Nanobody Edits Against tRNA Pseudouridine Synthase A

The target is tRNA pseudouridine synthase A from Chloroflexota; the sequence may be one domain of it.

Target sequence: MRNIALLLAYDGTDFIGSQLQNQGRSIQGALEAAWEELTQERRRFTLAGRTDAGVHAHGQVANVRGMTRHPLTTVVRGMNALLPADVRILAAREVDAEFHARYSATRREYRYLLDVEPVALPTLRQLTLHVEGRLDVAAMTVALPLLEGTHDFAAFTVQSPQQKSTVRTIYVAHVSEVELFGRRLIAIDLAANAFLQHMVRVIVGTMLQVGRGRMTAVQLQHVLEGRERKAAGRTAPAHGLTLTAVRYPSTLLCWDDV

Starting nanobody, the first template: EVQLQASGGGLVQAGGSLRLSCAASRSNFRYYDAGWYRQAPGKQRELVASIDNIGIKTYPDSVKGRFAISRDNAENTVYLQMNSLKPEDTAVYYCNTRLPGSRDFWGQGTQVTVSS

This is the structural model for those sequences.
């Protein structure tokens, strides 16, 4: 029995999310179908992080346990030949039998991109959220780091009956100006031990209220302390969000050795 | 393991220009994020420019407008064009690369010295 970790990228636009469901295209479903065709094994894939419908990834991680004798280079090439064009394997590693893509991970990183130019660029519409009107980026830059550290993030999630804790640790909460093809974009970067359902998108939606002058940094602190979802902003659209990295202890998984 | 070869440093007069390059030995360079950092004596290493695998670039304010990062995926090379150099730009410059979620790989540094 082999345990294989896969580094994934995908355009989430036409997917109903990462998790397998009864109908519709999911990342997990695409991986499992390609695996079965390549290896003649029906296996379940485990993904490190659930991504909502329309959310992209540049650095999602999955693992699969199987009996295939294919070399890892054949796994990468074979999977990519069978996967739809909107999902790609970037790397593969053999990992210990106990490795679990979700539970072995120590950190997830997301980037949300805002297009702040007066006229939207159509070729970026599925990667960015176009923001009409003036956005006070300086106010957002001051406010967002207030979310760093260990807090109860109940205000920034859709609470599930199955979810026992809303306490999470954000390591990085940062606003920056970035450039793509000469175009200025605003990036909101979040890194945490894990994120709650919709958490990143609710944080971004709340930052848009800050940027539009509808919430101060003091009010943001009160939203965090008050723990009520209704006090936070609307959930930002999925298409602006990309899962950029999932990190593991180097003794468990390191992509750098290939 | 990715092997990085940084070059292009040297001595230049204030106001001048230099172009640094960093060649990677691996054929999958197009999937890697890349960056340039610098370290002056007695100071911490600081980001100078970064470019991700789809071309998104980031610059700190200290170099914005003067420095430009670029990549050539066919040649597995990342560049840093440094214009309007100032004596405070004097440092050892390091390039790095990484796959998403991996640790950074660092090249050997190249000395840049800007004379007054």
């Amino acid at each position: 029995m082999r345990n294989i970790a896969l580094l994934l990228a995908y355009d989430g636009t036409d997917f109903i999310g990462s998790q397998l469901q009864n109908q519709g295209r999911s990342i997990q479903g695409a991986l499992e179908a390609a695996w079965e065709e390549l290896t003649q094994e029906r296996r379940r894939f485990t993904l490190a992080g659930r991504t909502d419908a329309g959310v992209h990834a540049h650095g999602q991680v999955a693992n699969v346990r199987g009996m295939t004798r294919h070399p890892l280079t054949t796994v990468v090439r074979g999977m990519n030949a069978l996967l739809p064009a909107d999902v790609r394997i970037l790397a593969a590693r053999e990992v210990d039998a106990e490795f679990h893509a979700r539970y072995s991970a120590t950190r997830r990183e997301y980037r949300y991109l805002l297009d702040v130019e007066p006229v939207a660029l159509p070729t970026l519409r599925q990667l960015t959220l176009h923001v009409e009107g003036r956005l006070d980026v300086a106010a957002m830059t001051v406010a967002l780091p207030l979310l760093e550290g260990t807090h109860d993030f109940a205000a920034f999630t859709v609470q599930s009956p199955q979810q026992k804790s809303t306490v999470r640790t954000i390591y990085v909460a940062h606003v920056s100006e970035v450039e793509l093809f000469g175009r200025r974009l605003i990036a909101i970067d979040l890194a945490a031990n894990a994120f709650l359902q919709h958490m990143v998108r609710v944080i971004v939606g709340t930052m848009l209220q800050v940027g539009r002058g509808r919430m101060t940094a003091v009010q943001l602190q009160h939203v965090l302390e008050g723990r009520e979802r209704k006090a936070a902003g609307r959930t930002a659209p999925a298409h602006g969000l990309t899962l950029t990295a999932v990190r593991y202890p180097s003794t468990l998984l390191c992509w750098d050795d290939v | 393991e990715v092997q990085l070869q940084a070059s292009g440093g040297g001595l230049v007069q204030a106001g001048g220009s230099l172009r640094l390059s960093c060649a990677a030995s691996r054929s999958n360079f197009r999937y890697y994020d890349a960056g340039w950092y610098r370290q002056a004596p007695g100071k911490q290493r600081e980001l100078v420019a970064s470019i991700d695998n789809i071309g998104i670039k980031t610059y700190p304010d200290s170099v914005k407008g003067r420095f430009a990062i670029s990549r050539d995926n066919a040649e597995n090379t990342v560049y840093l064009q440094m214009n309007s150099l100032k004596p405070e730009d004097t440092a050892v410059y390091y390039c790095n690369t990484r796959l998403p979620g991996s640790r950074d790989f660092w090249g050997q540094g190249t000395q840049v010295t800007v004379s007054s």

Every structure and every statement about binding here comes from computation, not from laboratory measurement. Residues are numbered sequentially along each chain as shown.

1. The first mutant was G55V, in the binder's CDR2. It was predicted to bind much more weakly, so the template stayed as it was. Gly55 had only grazed the target's Glu179 and Leu180, and the mutant could not be placed reliably against the target. A likely reason is that valine, branched right beside the backbone, restricts a loop that glycine leaves flexible.

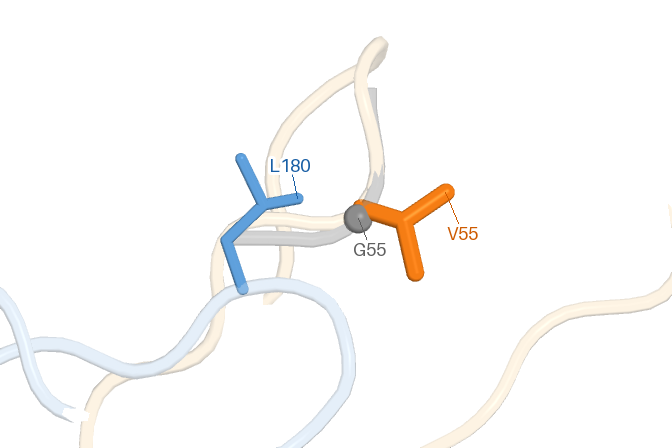
Close-up of G55V near the target's Leu180, with the old side chain in gray, the new one in orange and the target's residue in blue. The close-ups each come from a single predicted structure, whose polar contacts are dashed; the description keeps to bonds found in a majority of the models.

2. Next came I56V, one position further along CDR2. This mutant, too, was predicted to bind much more weakly, and Ile56 was kept. In the template, Ile56 sat against a greasy patch of the target formed by Leu113, Val178 and Leu180. No dependable pose came out for Val56. Valine is also hydrophobic but one carbon smaller, so it probably filled that patch less well.

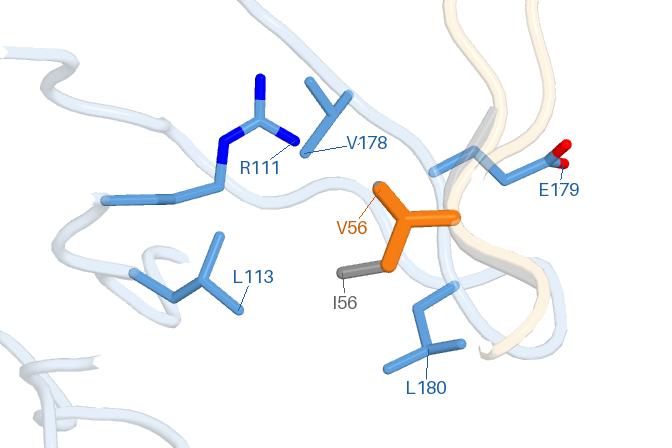
Close-up of I56V with the target's Arg111, Leu113, Val178, Glu179 and Leu180.

3. The third mutant moved to CDR3 with L99R. The prediction was weaker binding, and the template was retained. Leu99 had rested against the target's Trp255, whereas the position of Arg99 could not be modelled with confidence. The replacement put a positive charge where a hydrophobic side chain had met an aromatic one, which plausibly cost favorable contact.

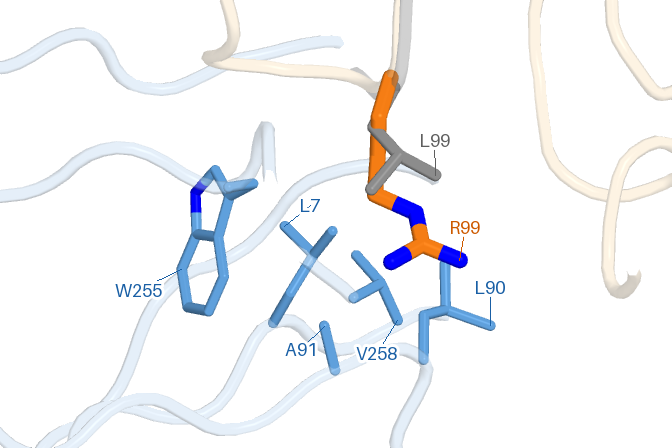
Close-up of L99R with the target's Leu7, Leu90, Ala91, Trp255 and Val258.

4. Two replacements were then made together, T58K/L99F, one in CDR2 and one in CDR3. The double mutant was predicted to bind more weakly, and neither was carried forward. Thr58 had made slight contact with the target's Glu177 and Val178, while Leu99 had covered Trp255. Neither new side chain had a trustworthy placement. Phenylalanine is bulkier and more rigid than leucine and may have fitted poorly, but the pair cannot tell us which replacement did the harm.

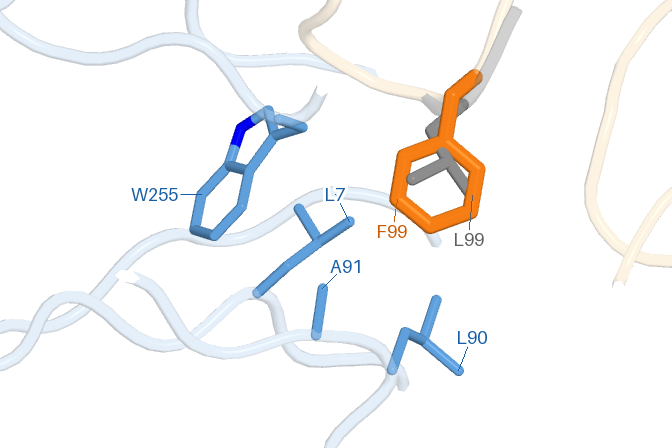
Close-up of L99F, one of the two replacements, with the target's Leu7, Leu90, Ala91 and Trp255.

5. G101T tested another glycine, this one in CDR3. It was predicted to bind much more weakly, and Gly101 stayed in the template. Gly101 had lain lightly beside the target's Ala245, Val246, Arg247 and Trp255, and the mutant yielded no reliable pose. Threonine adds bulk and limits backbone freedom, so a tight spot in the loop may not have accommodated it.

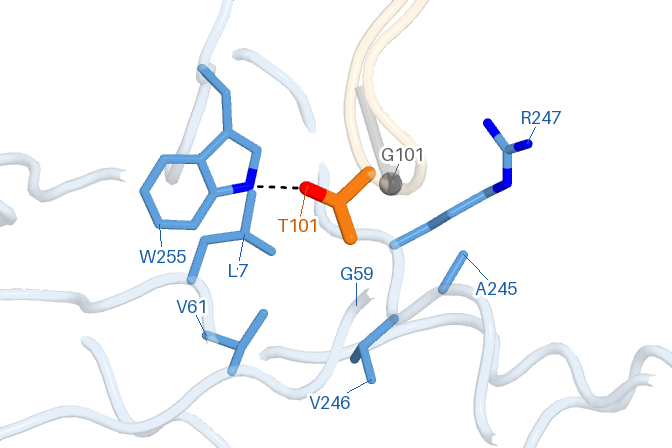
Close-up of G101T with the target's Leu7, Gly59, Val61, Ala245, Val246, Arg247 and Trp255.

6. The sixth mutant returned to position 55 with G55Y. Predicted binding was about the same, and the template kept its glycine. Tyr55 grazed Glu179, Leu180 and Phe181 on the target, while the binder's Ile56 lost its contact with Leu113. That small gain and small loss may have roughly cancelled. Unlike valine, tyrosine is not branched right beside the backbone, which could be why it was tolerated here.

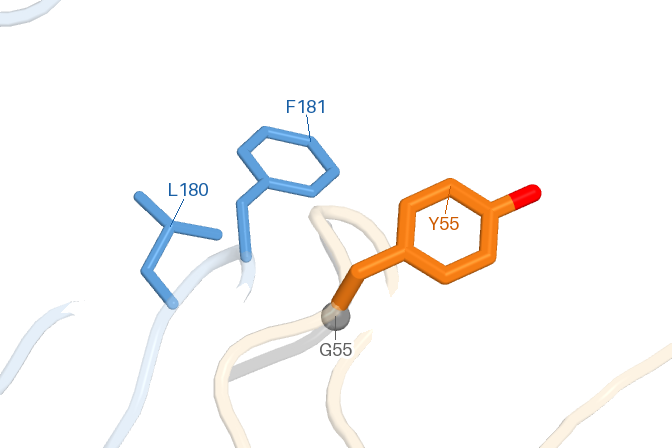
Close-up of G55Y with the target's Leu180 and Phe181.

7. I54E changed the CDR2 residue that leaned on the target's His58. The mutant was predicted to bind much more weakly, and Ile54 remained. Glu54 had no dependable modelled position, so only the old contact can guide us. Exchanging a hydrophobic side chain for a charged one probably gave up the nonpolar contact.

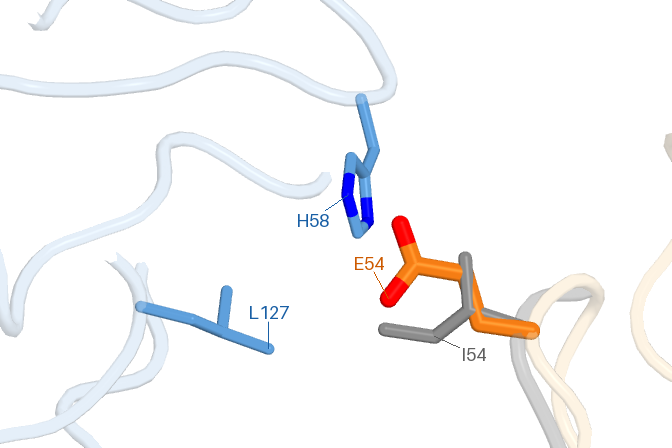
Close-up of I54E, with the variant laid onto the earlier design's pose, and the target's His58 and Leu127.

8. Y32W exchanged one aromatic residue for a larger one in CDR1. It was predicted to bind more tightly, and Trp32 entered the template. Tyr32 had shown no steady contact with the target; Trp32 just reached Asp256. The larger side chain may have helped by extending further, although so light a touch explains little of the result.

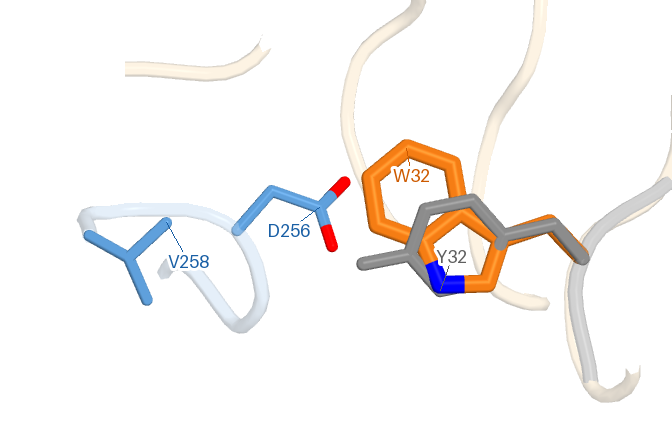
Close-up of Y32W with the target's Asp256 and Val258.

9. On that new template, N53L was made in CDR2. The mutant was predicted to bind more tightly, and Leu53 was carried forward. Asn53 had only skimmed the target's His58, while Leu53 settled firmly against it. Elsewhere, the binder's Ser102 lost a hydrogen bond to Asp256. The larger nonpolar surface of leucine presumably outweighed that loss.

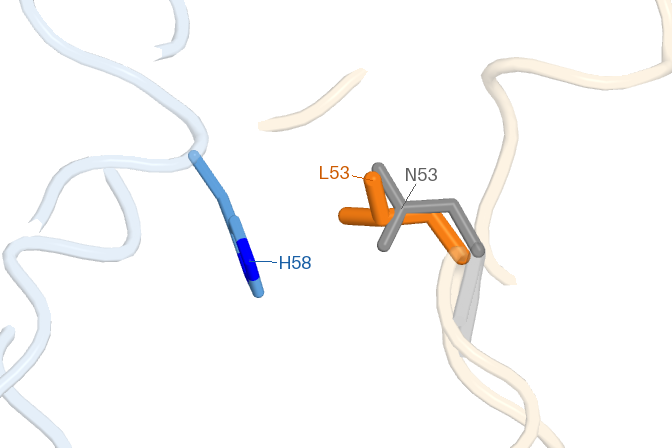
Close-up of N53L with the target's His58.

10. The tenth mutant, L53N/S102G, restored asparagine at 53 and introduced glycine in CDR3. It was predicted to bind much more weakly, so the template kept Leu53 and Ser102. Asn53 again made only slight contact with His58. Gly102 lost the backbone hydrogen bond that Ser102 had made to Arg247, along with most of its contact with Trp255. Less nonpolar contact at His58 fits the result, but the two effects cannot be separated here.

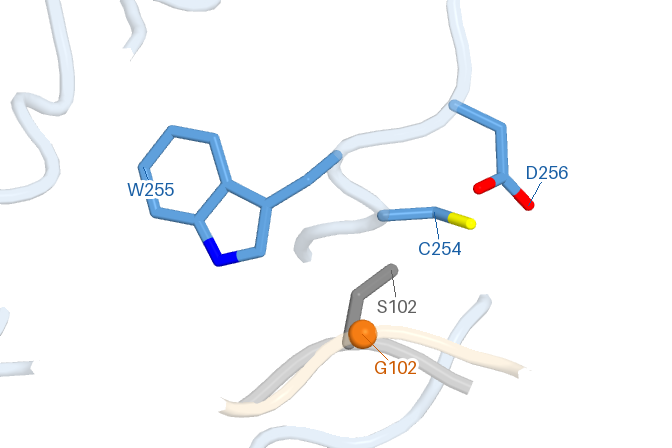
Close-up of S102G, one of the two replacements, with the target's Cys254, Trp255 and Asp256.

11. K57Y came next, in CDR2. It was predicted to bind more weakly, and Lys57 stayed. The backbone-to-backbone hydrogen bond with the target's Glu179 was present both before and after, so its loss cannot be the reason. What did change was the side chain: a positive charge near an acidic residue gave way to a neutral aromatic ring, which may account for the drop.

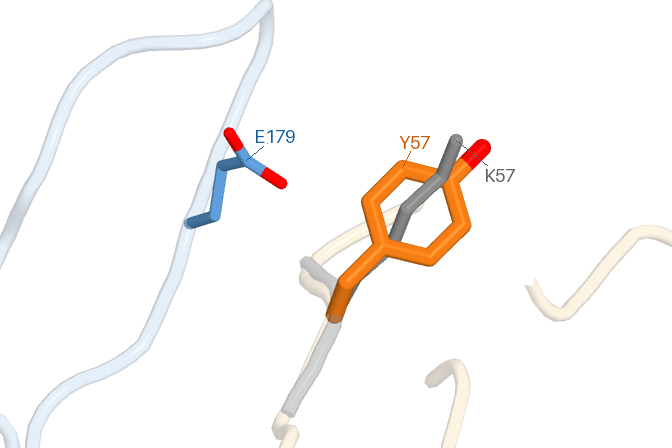
Close-up of K57Y with the target's Glu179.

12. R26I replaced a charged CDR1 residue with a hydrophobic one. This mutant was predicted to bind more tightly, and Ile26 joined the template. Arg26 had brushed the target's Asp257, whereas Ile26 made no steady contact at all. Losing a positive charge near an aspartate would not normally be expected to help. The binder's Arg103 did gain contact with Asp256, but the contacts do not clearly explain the improvement.

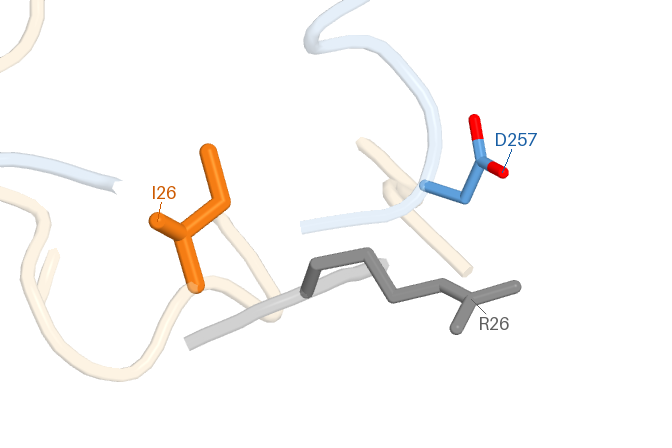
Close-up of R26I with the target's Asp257.

13. S102G returned, this time paired with a neighboring replacement as S102G/R103K. The double mutant was predicted to bind more tightly, and both replacements were carried forward. Gly102 again lost the backbone hydrogen bond to Arg247 and kept only light contact with Arg247 and Trp255. Arg103 had formed a salt bridge with Asp256; Lys103 lay against Cys254 instead. On paper these are losses, so the contacts do not explain the gain, nor can it be assigned to either replacement.

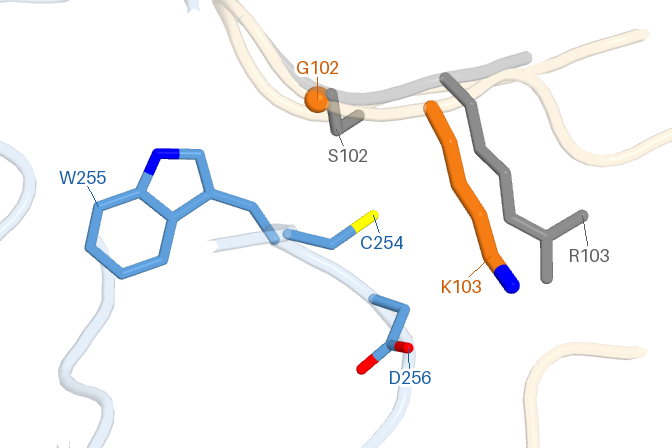
Close-up of S102G/R103K with the target's Cys254, Trp255 and Asp256.

14. L99M revisited CDR3 position 99. It was predicted to bind more weakly, and Leu99 was retained. Leu99 had touched both Leu7 and Trp255 on the target, but Met99 kept only Trp255. Elsewhere, Gly102 gained a backbone hydrogen bond to Arg247, while Ile54 lost contact with Leu127. Methionine's more flexible chain may have suited this hydrophobic site less well.

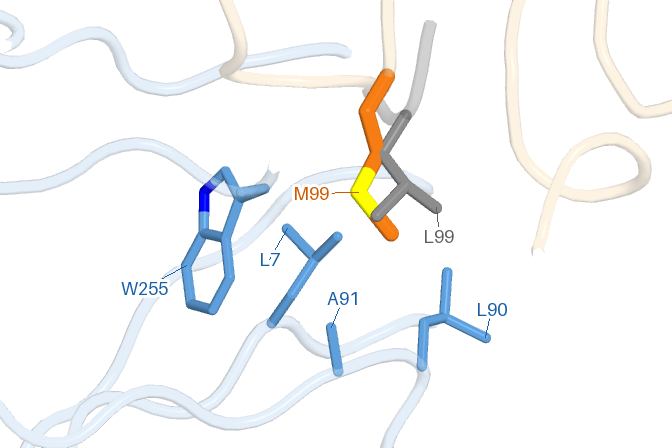
Close-up of L99M with the target's Leu7, Leu90, Ala91 and Trp255.

The best design overall carried R26I, Y32W, N53L, S102G and R103K, and was predicted to bind much more tightly than the starting nanobody.

Final sequence: EVQLQASGGGLVQAGGSLRLSCAASISNFRYWDAGWYRQAPGKQRELVASIDLIGIKTYPDSVKGRFAISRDNAENTVYLQMNSLKPEDTAVYYCNTRLPGGKDFWGQGTQVTVSS

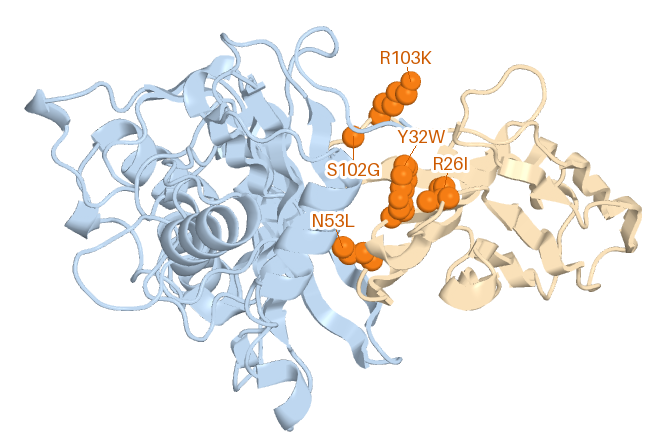
The whole final complex, with the target in pale blue, the binder in pale orange, and the side chains that differ from the start as orange spheres.

What did this target want from a binder? The predictions favored hydrophobic side chains at the center of the contact. Ile56 faced Leu113, Val178 and Leu180, and even valine was a poor substitute. Leu53 and Ile54 met His58; leucine improved on asparagine at 53, and glutamate was to be avoided at 54. Leu99 served Leu7 and Trp255 better than arginine or methionine did, while phenylalanine was tried only alongside T58K.

Lysine was preferred to tyrosine at 57, near Glu179. Gly101 was best left alone when the alternative was threonine, and position 55 accepted tyrosine but not valine. Tryptophan at 32 and isoleucine at 26 were favored, though their contacts say little about why. Gly102 and Lys103 are best treated as a pair, since neither was tested alone. Tyr31 against Leu90 and Phe105 against Asp256 also belonged to the modelled interface, but neither was varied, so their importance remains open.